A binder for this response regulator from Gammaproteobacteria faces a problem of mixed chemistry. The largely helical site interleaves nonpolar side chains with charged and polar ones, and covering the former risks stripping water from the latter without supplying new partners.

The target sequence was: MAITDENIDVLLVDDSAIDAELTLHGLRSGDQARRVLWLQDGDVALDYLFRRGRYAGRSDAGPRMVLLDLKMPRVDGIDVLRAIKGDPATSMIPVVIMTSSQEEFDIAKSYDLGANSYIVKPVHLHELMGIAQKTGLYWLSTNRPRIG

The starting minibinder, 91 residues long, was: DDDFLEKIIDHVFFIAYFLLYILEKFKKKGKLSKEILKKLVGIIEKIFDVLFKALKKIISKSGGSNSKDIEKRMKKRAKRFKKYLKKLIKD

Computed backbone of the complex, before any changes:
């Protein structure tokens, strides 16, 4: 099977169009290597990640990272996080939880939700790069590590 | 040049959406009357209409190889911004 280099770098899961636009602006302020897919619904995000429904034919490697808003209607972010971390096929995908305030950040962090990191909205590229360095997500710097 | 101009445009839109973000937060917390919100939305719309027109002139005058494409993208973003801005006073 041929190796595909056509990957989504960041999957952004956030039902708020205003918040998502701020995040997309922050992520776009860098170079072209950061391909961001924005999905507004936790159910759609699960379908994408697990290749279900409209995404059943998806053949790409999937996202290098997930930015996940906790508060969403119908399927909240905790449900999405648990699904990602509970399946060996997706458990290695880094998940960064987005919160709407520092107070919400402190509460979410104290519950030990199993996320790789947390960030307060709006998301800026500088903050995300800092998290990437701390958590080993250096792939956001346009390099695709090849071990072996 | 085109890269510098695009960065200026991106900063303008970041400020614009950050203002929407602040207004949305205050609206959700009930800290803005509907009358005050409508006034603020109107003021913001007027300010950014003037600013987008100024940017359009700067893009056109720059004569960069991609100036038509940059202007087209900026106009699309401005239209989307106004849509979200007006959505704030619908409810």
């Amino acid at each position: 099977m041929a190796i595909t280099d056509e990957n989504i770098d960041v999957l952004l899961v956030d039902d708020s169009a205003i918040d998502a636009e701020l995040t997309l602006h922050g992520l776009r302020s860098g170079d072209q290597a950061r391909r961001v897919l924005w999905l507004q619904d936790g159910d759609v995000a699960l379908d994408y990640l697990f290749r279900r429904g409209r995404y059943a034919g998806r053949s790409d490697a999937g996202p290098r990272m997930v930015l996940l808003d906790l508060k969403m209607p119908r399927v909240d972010g905790i449900d999405v996080l648990r699904a990602i971390k509970g399946d060996p096929a997706t458990s290695m995908i880094p998940v960064v939880i987005m919160t709407s305030s520092q107070e919400e950040f402190d509460i979410a962090k104290s519950y030990d939700l199993g996320a790789n990191s947390y960030i307060v909205k709006p998301v800026h590229l500088h903050e995300l790069m800092g998290i990437a360095q701390k958590t080993g997500l250096y792939w956001l710097s346009t390099n695709r590590p090849r071990i072996g | 040049d085109d890269d510098f101009l695009e960065k200026i445009i991106d900063h303008v839109f970041f400020i614009a959406y950050f203002l929407l973000y602040i207004l949305e937060k205050f609206k959700k917390k009930g800290k803005l009357s509907k009358e005050i919100l409508k006034k603020l939305v109107g003021i913001i719309e007027k300010i950014f209409d003037v600013l987008f027109k100024a940017l359009k002139k700067i893009i056109s005058k720059s004569g960069g190889s991609n100036s038509k494409d940059i202007e087209k993208r900026m106009k699309k973003r401005a239209k989307r911004f106004k849509k979200y801005l007006k959505k704030l006073i619908k409810d």

All structures and binding outcomes here were computed predictions, not measurements. Substitutions always refer to the binder, and each mutant was compared with the parent sequence, the best design up to that point.

The first mutant carried Phe13Leu in helix 1. The starting design had no reliable placement on the target, so none of its residues had assignable contacts. The substitution was expected to leave the complex essentially unchanged, and the placement stayed uncertain.

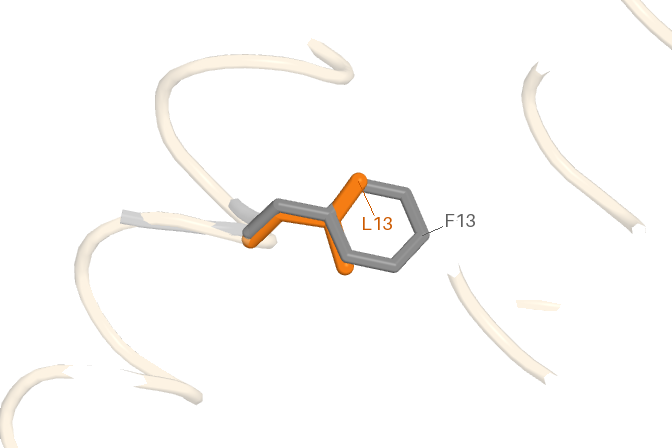
Phe13Leu, with the old binder overlaid on the new pose; close-ups show old side chains in gray, new ones in orange and target residues in blue, though none is near enough here. These views use one predicted model apiece and draw its polar contacts as dashes; the text goes by what most predictions agree on, which may be fewer bonds.

Arg77Trp exchanged a charge in helix 3 for a large aromatic group. With it, the complex was predicted to be about as stable as before, and no dependable binding mode emerged.

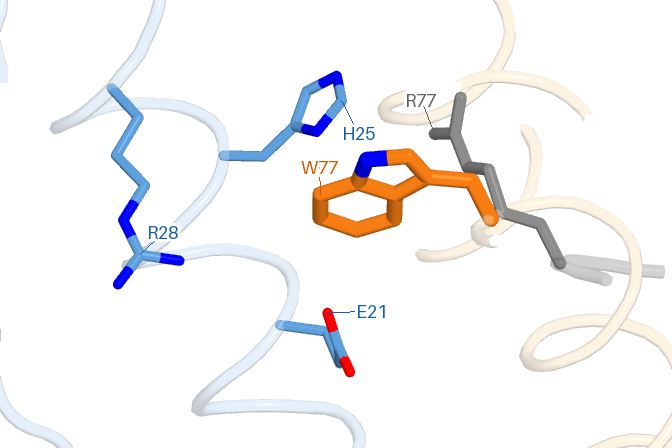
Arg77Trp, with target Glu21, His25 and Arg28.

Asp3Arg/Asp10Tyr/Glu45Ser removed acidic side chains from helices 1 and 2. The combination was judged neutral for predicted binding. Tyr10 lay against target His25, Ser29, His124 and Leu125, hydrogen bonding to all but the serine, while Arg3 and Ser45 found no lasting partners. These contacts brought no clear advantage, and the mutant was set aside.

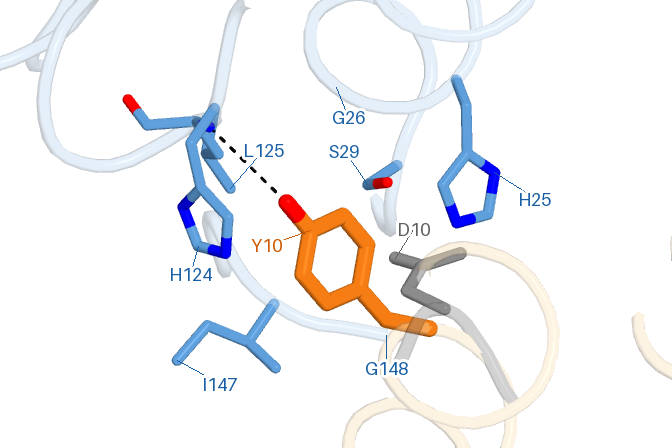
Asp10Tyr, with the old binder overlaid on the new pose, near target His25, Ser29, His124 and Leu125.

Phe14Val put a small, branched side chain in place of a ring in helix 1. It was expected to weaken the complex. Valine offers less surface and suits helices poorly, but without a reliable structure either explanation was conjecture.

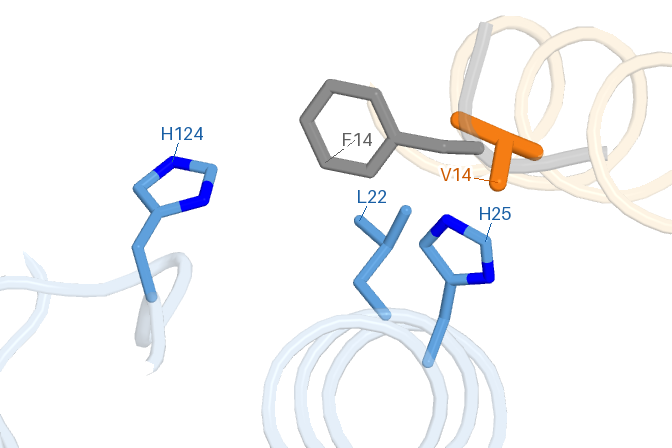
Phe14Val, with target Leu22, His25 and His124.

Lys25Gln removed a positive charge from helix 1. On acquiring it, the binder formed a modelled complex of similar stability, still without a defined orientation.

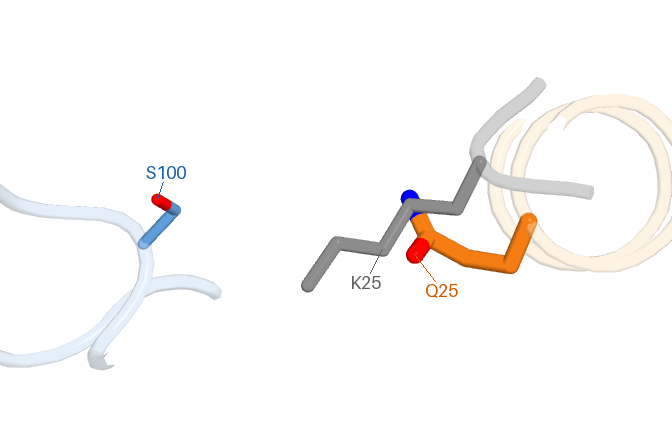
Lys25Gln, with target Ser100.

Phe18Tyr/Tyr21Gln/Glu24Gln introduced a hydroxyl and two amides along helix 1. The set counted as neutral for predicted binding and yielded no trustworthy contacts.

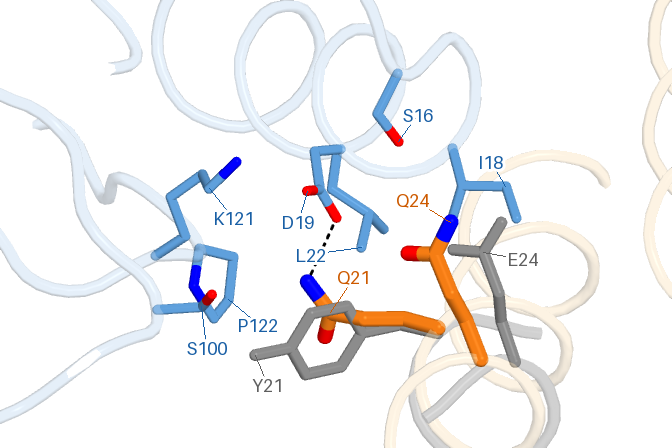
Tyr21Gln and Glu24Gln, with target residues including Ile18, Asp19, Leu22 and Lys121.

Phe18Val shrank one of those same side chains. It was expected to leave the complex about as strong as before, and the docking remained unresolved.

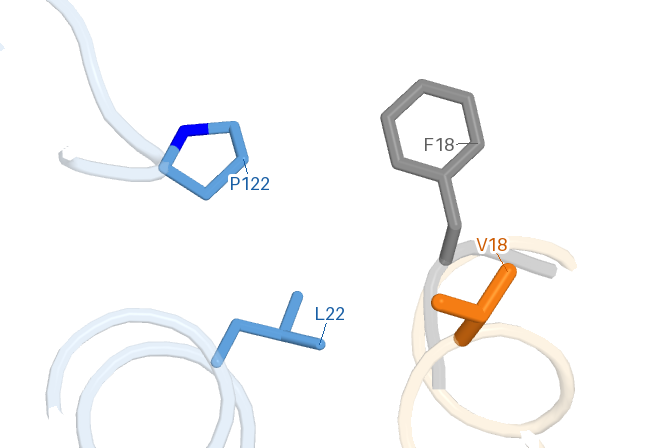
Phe18Val, with target Leu22 and Pro122.

Tyr21Leu replaced a phenol in helix 1 with an aliphatic group. Given this substitution, the complex was predicted to be less stable. No reliable contacts were available to explain why.

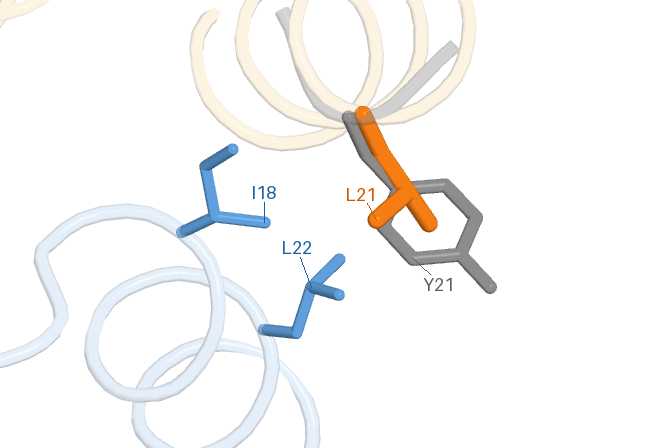
Tyr21Leu, with the old binder overlaid on the new pose, near target Ile18 and Leu22.

Phe13Leu/Phe14Met/Tyr21His altered three aromatic positions in helix 1. The mutant was a loser for predicted binding. Its placement was uncertain, and no single substitution could be blamed.

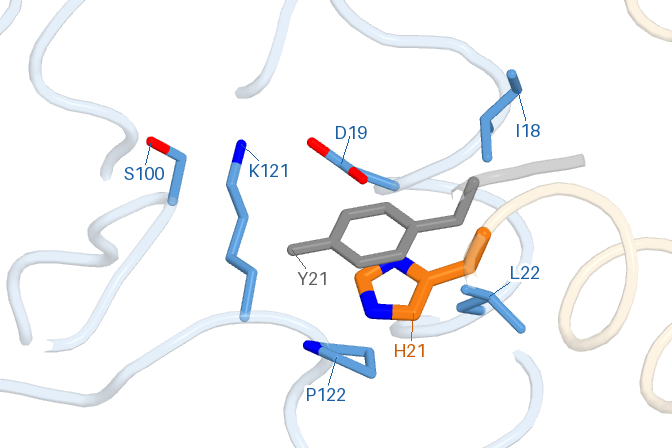
Tyr21His, with target residues including Asp19, Leu22, Lys121 and Pro122.

Phe14Tyr/Glu24Lys/Lys53Pro, still made on the starting design, added a hydroxyl and reversed a charge in helix 1, and put proline in helix 2. It was expected to strengthen the complex and became the parent sequence. The binder now took up a defined position, with Tyr14 against target Leu22 and His25. Lys24 formed a salt bridge to target Asp19, hydrogen bonded to Ser16 and rested on Ile18, whereas Pro53 made no persistent contact. A glutamate would probably have been repelled by that aspartate, although the three contributions were not separated.

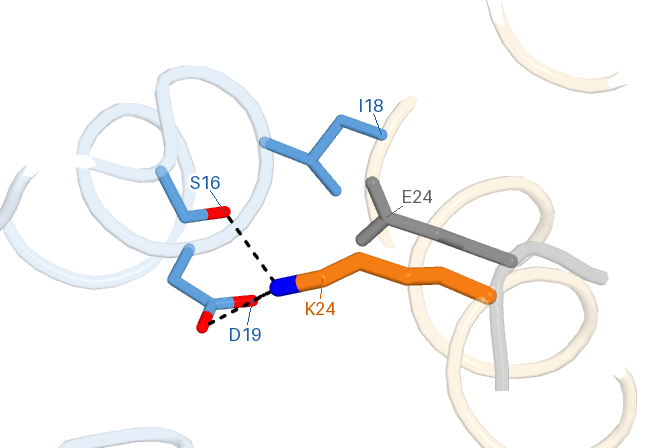
Glu24Lys, with target Ser16, Ile18 and Asp19.

Arg77Tyr replaced a helix 3 arginine that had no regular partner on the target. With tyrosine there, the complex was predicted to be far more stable, and the substitution was kept. Tyr77 packed against target His25, while binder Asp10 gained a hydrogen bond to that histidine and contacts with target Arg28 and Ser29. The ring may have helped seat the histidine between helices 1 and 3. Tryptophan had made little difference here, perhaps because of its bulk or because that earlier design lacked a settled interface.

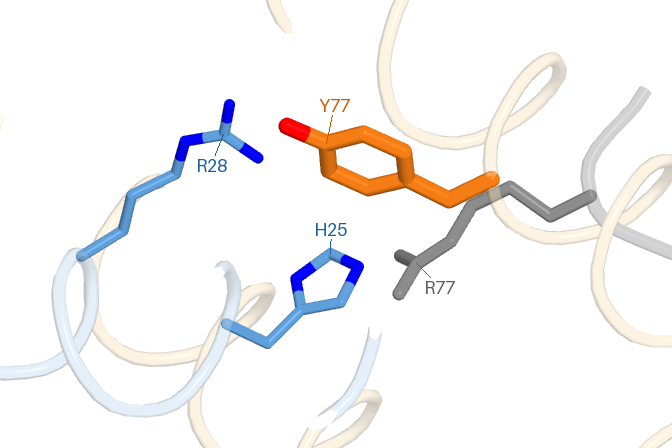
Arg77Tyr, with target His25 and Arg28.

Asp10Tyr, now alone, removed the carboxylate that engaged target His25, Arg28 and Ser29. It was a heavy loser for predicted binding. Tyr10 touched only the serine, and contacts shifted elsewhere: binder Tyr84 gained a hydrogen bond to target Glu21, but Lys24 lost its bond to target Ser16. A short hydrogen bond acceptor apparently fitted this position better than a bulky ring. The earlier mutant containing Asp10Tyr may simply have had no such interaction to lose.

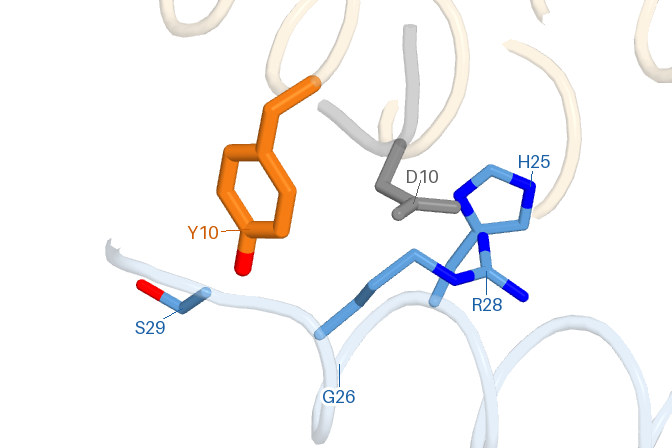
Asp10Tyr, with target His25, Gly26, Arg28 and Ser29.

Asp3Arg/Lys7Gln/Tyr84Arg changed helices 1 and 3. Asp3 had no consistent contact, Lys7 grazed target Ser29, Gly30 and Asp31, and Tyr84 lay on target Ala17. The set was expected to strengthen the complex, and all three substitutions entered the parent sequence. Gln7 hydrogen bonded to the backbone of target Ser29 and Gly30, Arg84 kept the alanine contact and added a salt bridge to target Glu21, and Arg3 stayed unengaged. Binder Tyr14 also gained a hydrogen bond to the backbone of target Val123. Better polar pairing at both ends of the site plausibly explained the shared gain.

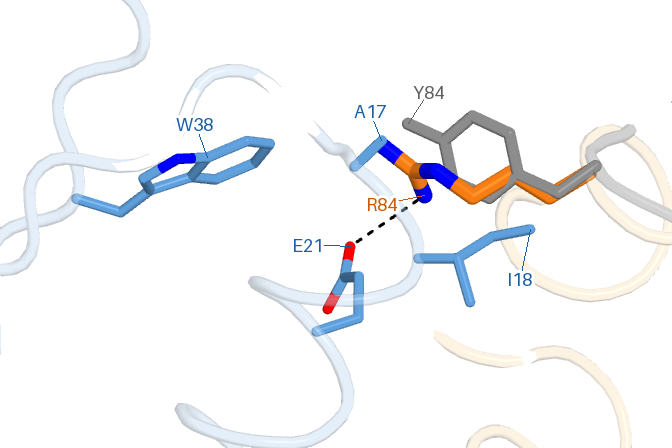
Tyr84Arg, with target Ala17, Ile18, Glu21 and Trp38.

Phe18Arg/Leu20Ile/Arg84His replaced the ring covering target Leu22, Pro122 and His124, the leucine on target Ile18, and the arginine paired with target Glu21. With these changes, the complex was predicted to be far less stable, and the binder lost its defined position. Placing a charge on a nonpolar patch and removing a salt bridge could both have contributed.

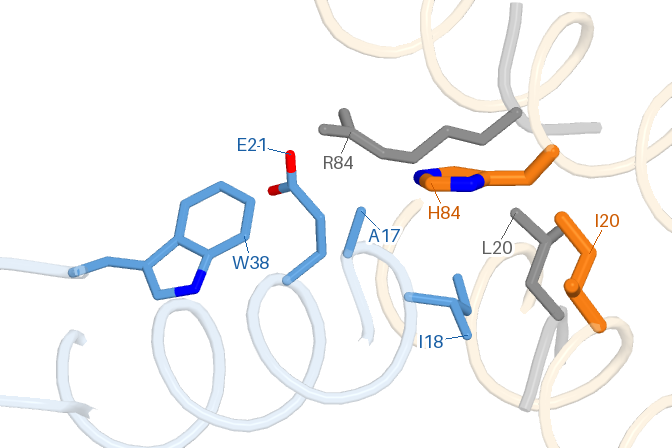
Arg84His and Leu20Ile, with target Ala17, Ile18, Glu21 and Trp38.

His11Lys/Phe13Leu/Arg80Lys altered residues that met target Ser29, His25 and Glu21, respectively. The mutant lost by a wide margin in predicted binding. Leu13 still touched the histidine and Lys80 preserved the salt bridge to the glutamate, but Lys11 disengaged, and binder Gln7 and Asp10 lost their hydrogen bonds to the target. The damage probably lay in this loosening of the early turns of helix 1.

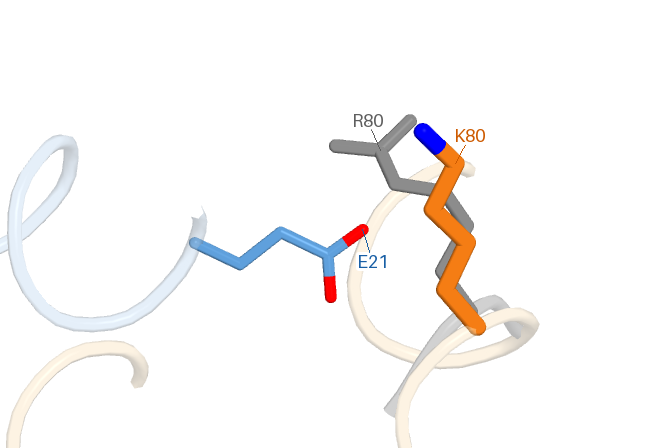
Arg80Lys, with target Glu21.

Asp10Tyr/Arg73Glu/Arg80Lys changed the partners of target His25 and Glu21, along with Arg73, a helix 3 residue without steady contact. It was expected to weaken the complex greatly, and no reliable placement survived. This agreed with the result for Asp10Tyr alone, though the other substitutions may have added to the loss.

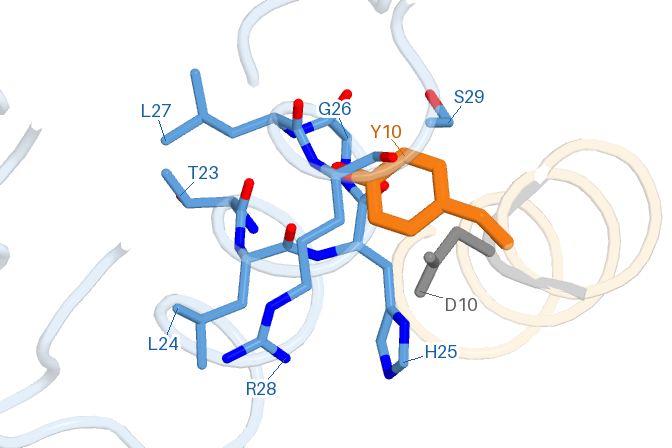
Asp10Tyr, with the mutant overlaid on the earlier pose, near target His25, Arg28 and Ser29.

His11Lys/Phe13Leu/Phe18Leu changed the histidine on target Ser29 and the rings on target His25 and the patch around Pro122. It was judged a large loss for predicted binding. Leu13 kept its contact, but Leu18 reached only target Leu22, Lys11 had no partner, and the hydrogen bonds of binder Gln7 and Asp10 vanished again. The recurrence implicated the shared His11Lys/Phe13Leu pair without distinguishing between them.

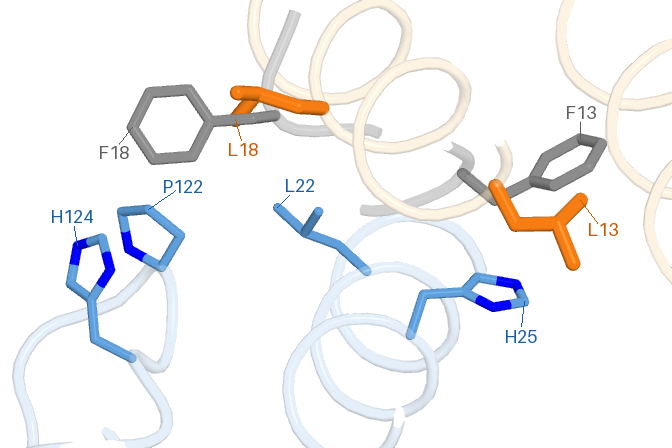
Phe18Leu and Phe13Leu, with target Leu22, His25, Pro122 and His124.

The best design therefore carried Asp3Arg/Lys7Gln/Phe14Tyr/Glu24Lys/Lys53Pro/Arg77Tyr/Tyr84Arg. It had a confidently modelled interface and was predicted to bind far better than the starting design.

Its sequence was: DDRFLEQIIDHVFYIAYFLLYILKKFKKKGKLSKEILKKLVGIIEKIFDVLFPALKKIISKSGGSNSKDIEKRMKKYAKRFKKRLKKLIKD

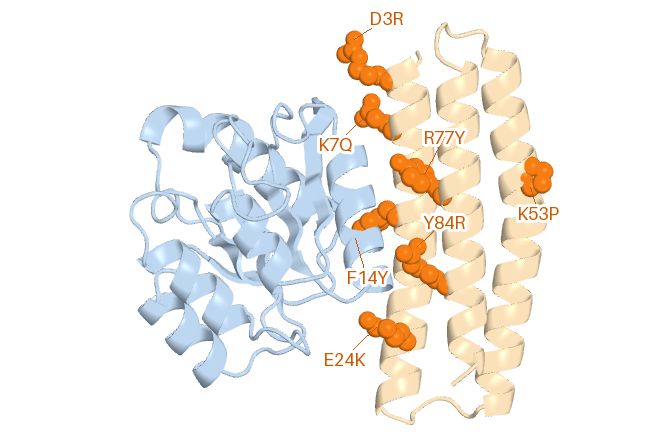
The final complex, with the target in pale blue, the binder in pale orange and side chains that differ from the start as orange spheres.

For this target, the predictions favored an aromatic core with matched polar edges. In the core, binder Phe13, Tyr14, Tyr17 and Tyr77 surrounded target His25, Phe18 and Tyr21 covered target Leu22 and Pro122, and Leu20 met target Ile18. The tyrosines at positions 14 and 21 also hydrogen bonded to the target backbone. At one edge, the favored design placed the positive charges of Lys24, Arg80 and Arg84 against target Asp19 and Glu21. At the other, it offered Asp10 to target His25, and Gln7 and His11 to the region around target Ser29. The predictions argued against a bulky ring at position 10 and against aliphatic replacements at 14 or 21. Less directly, since the evidence came from combined substitutions, they also discouraged giving up the rings at 11, 13 and 18 or the arginine at 84 once the interface had formed.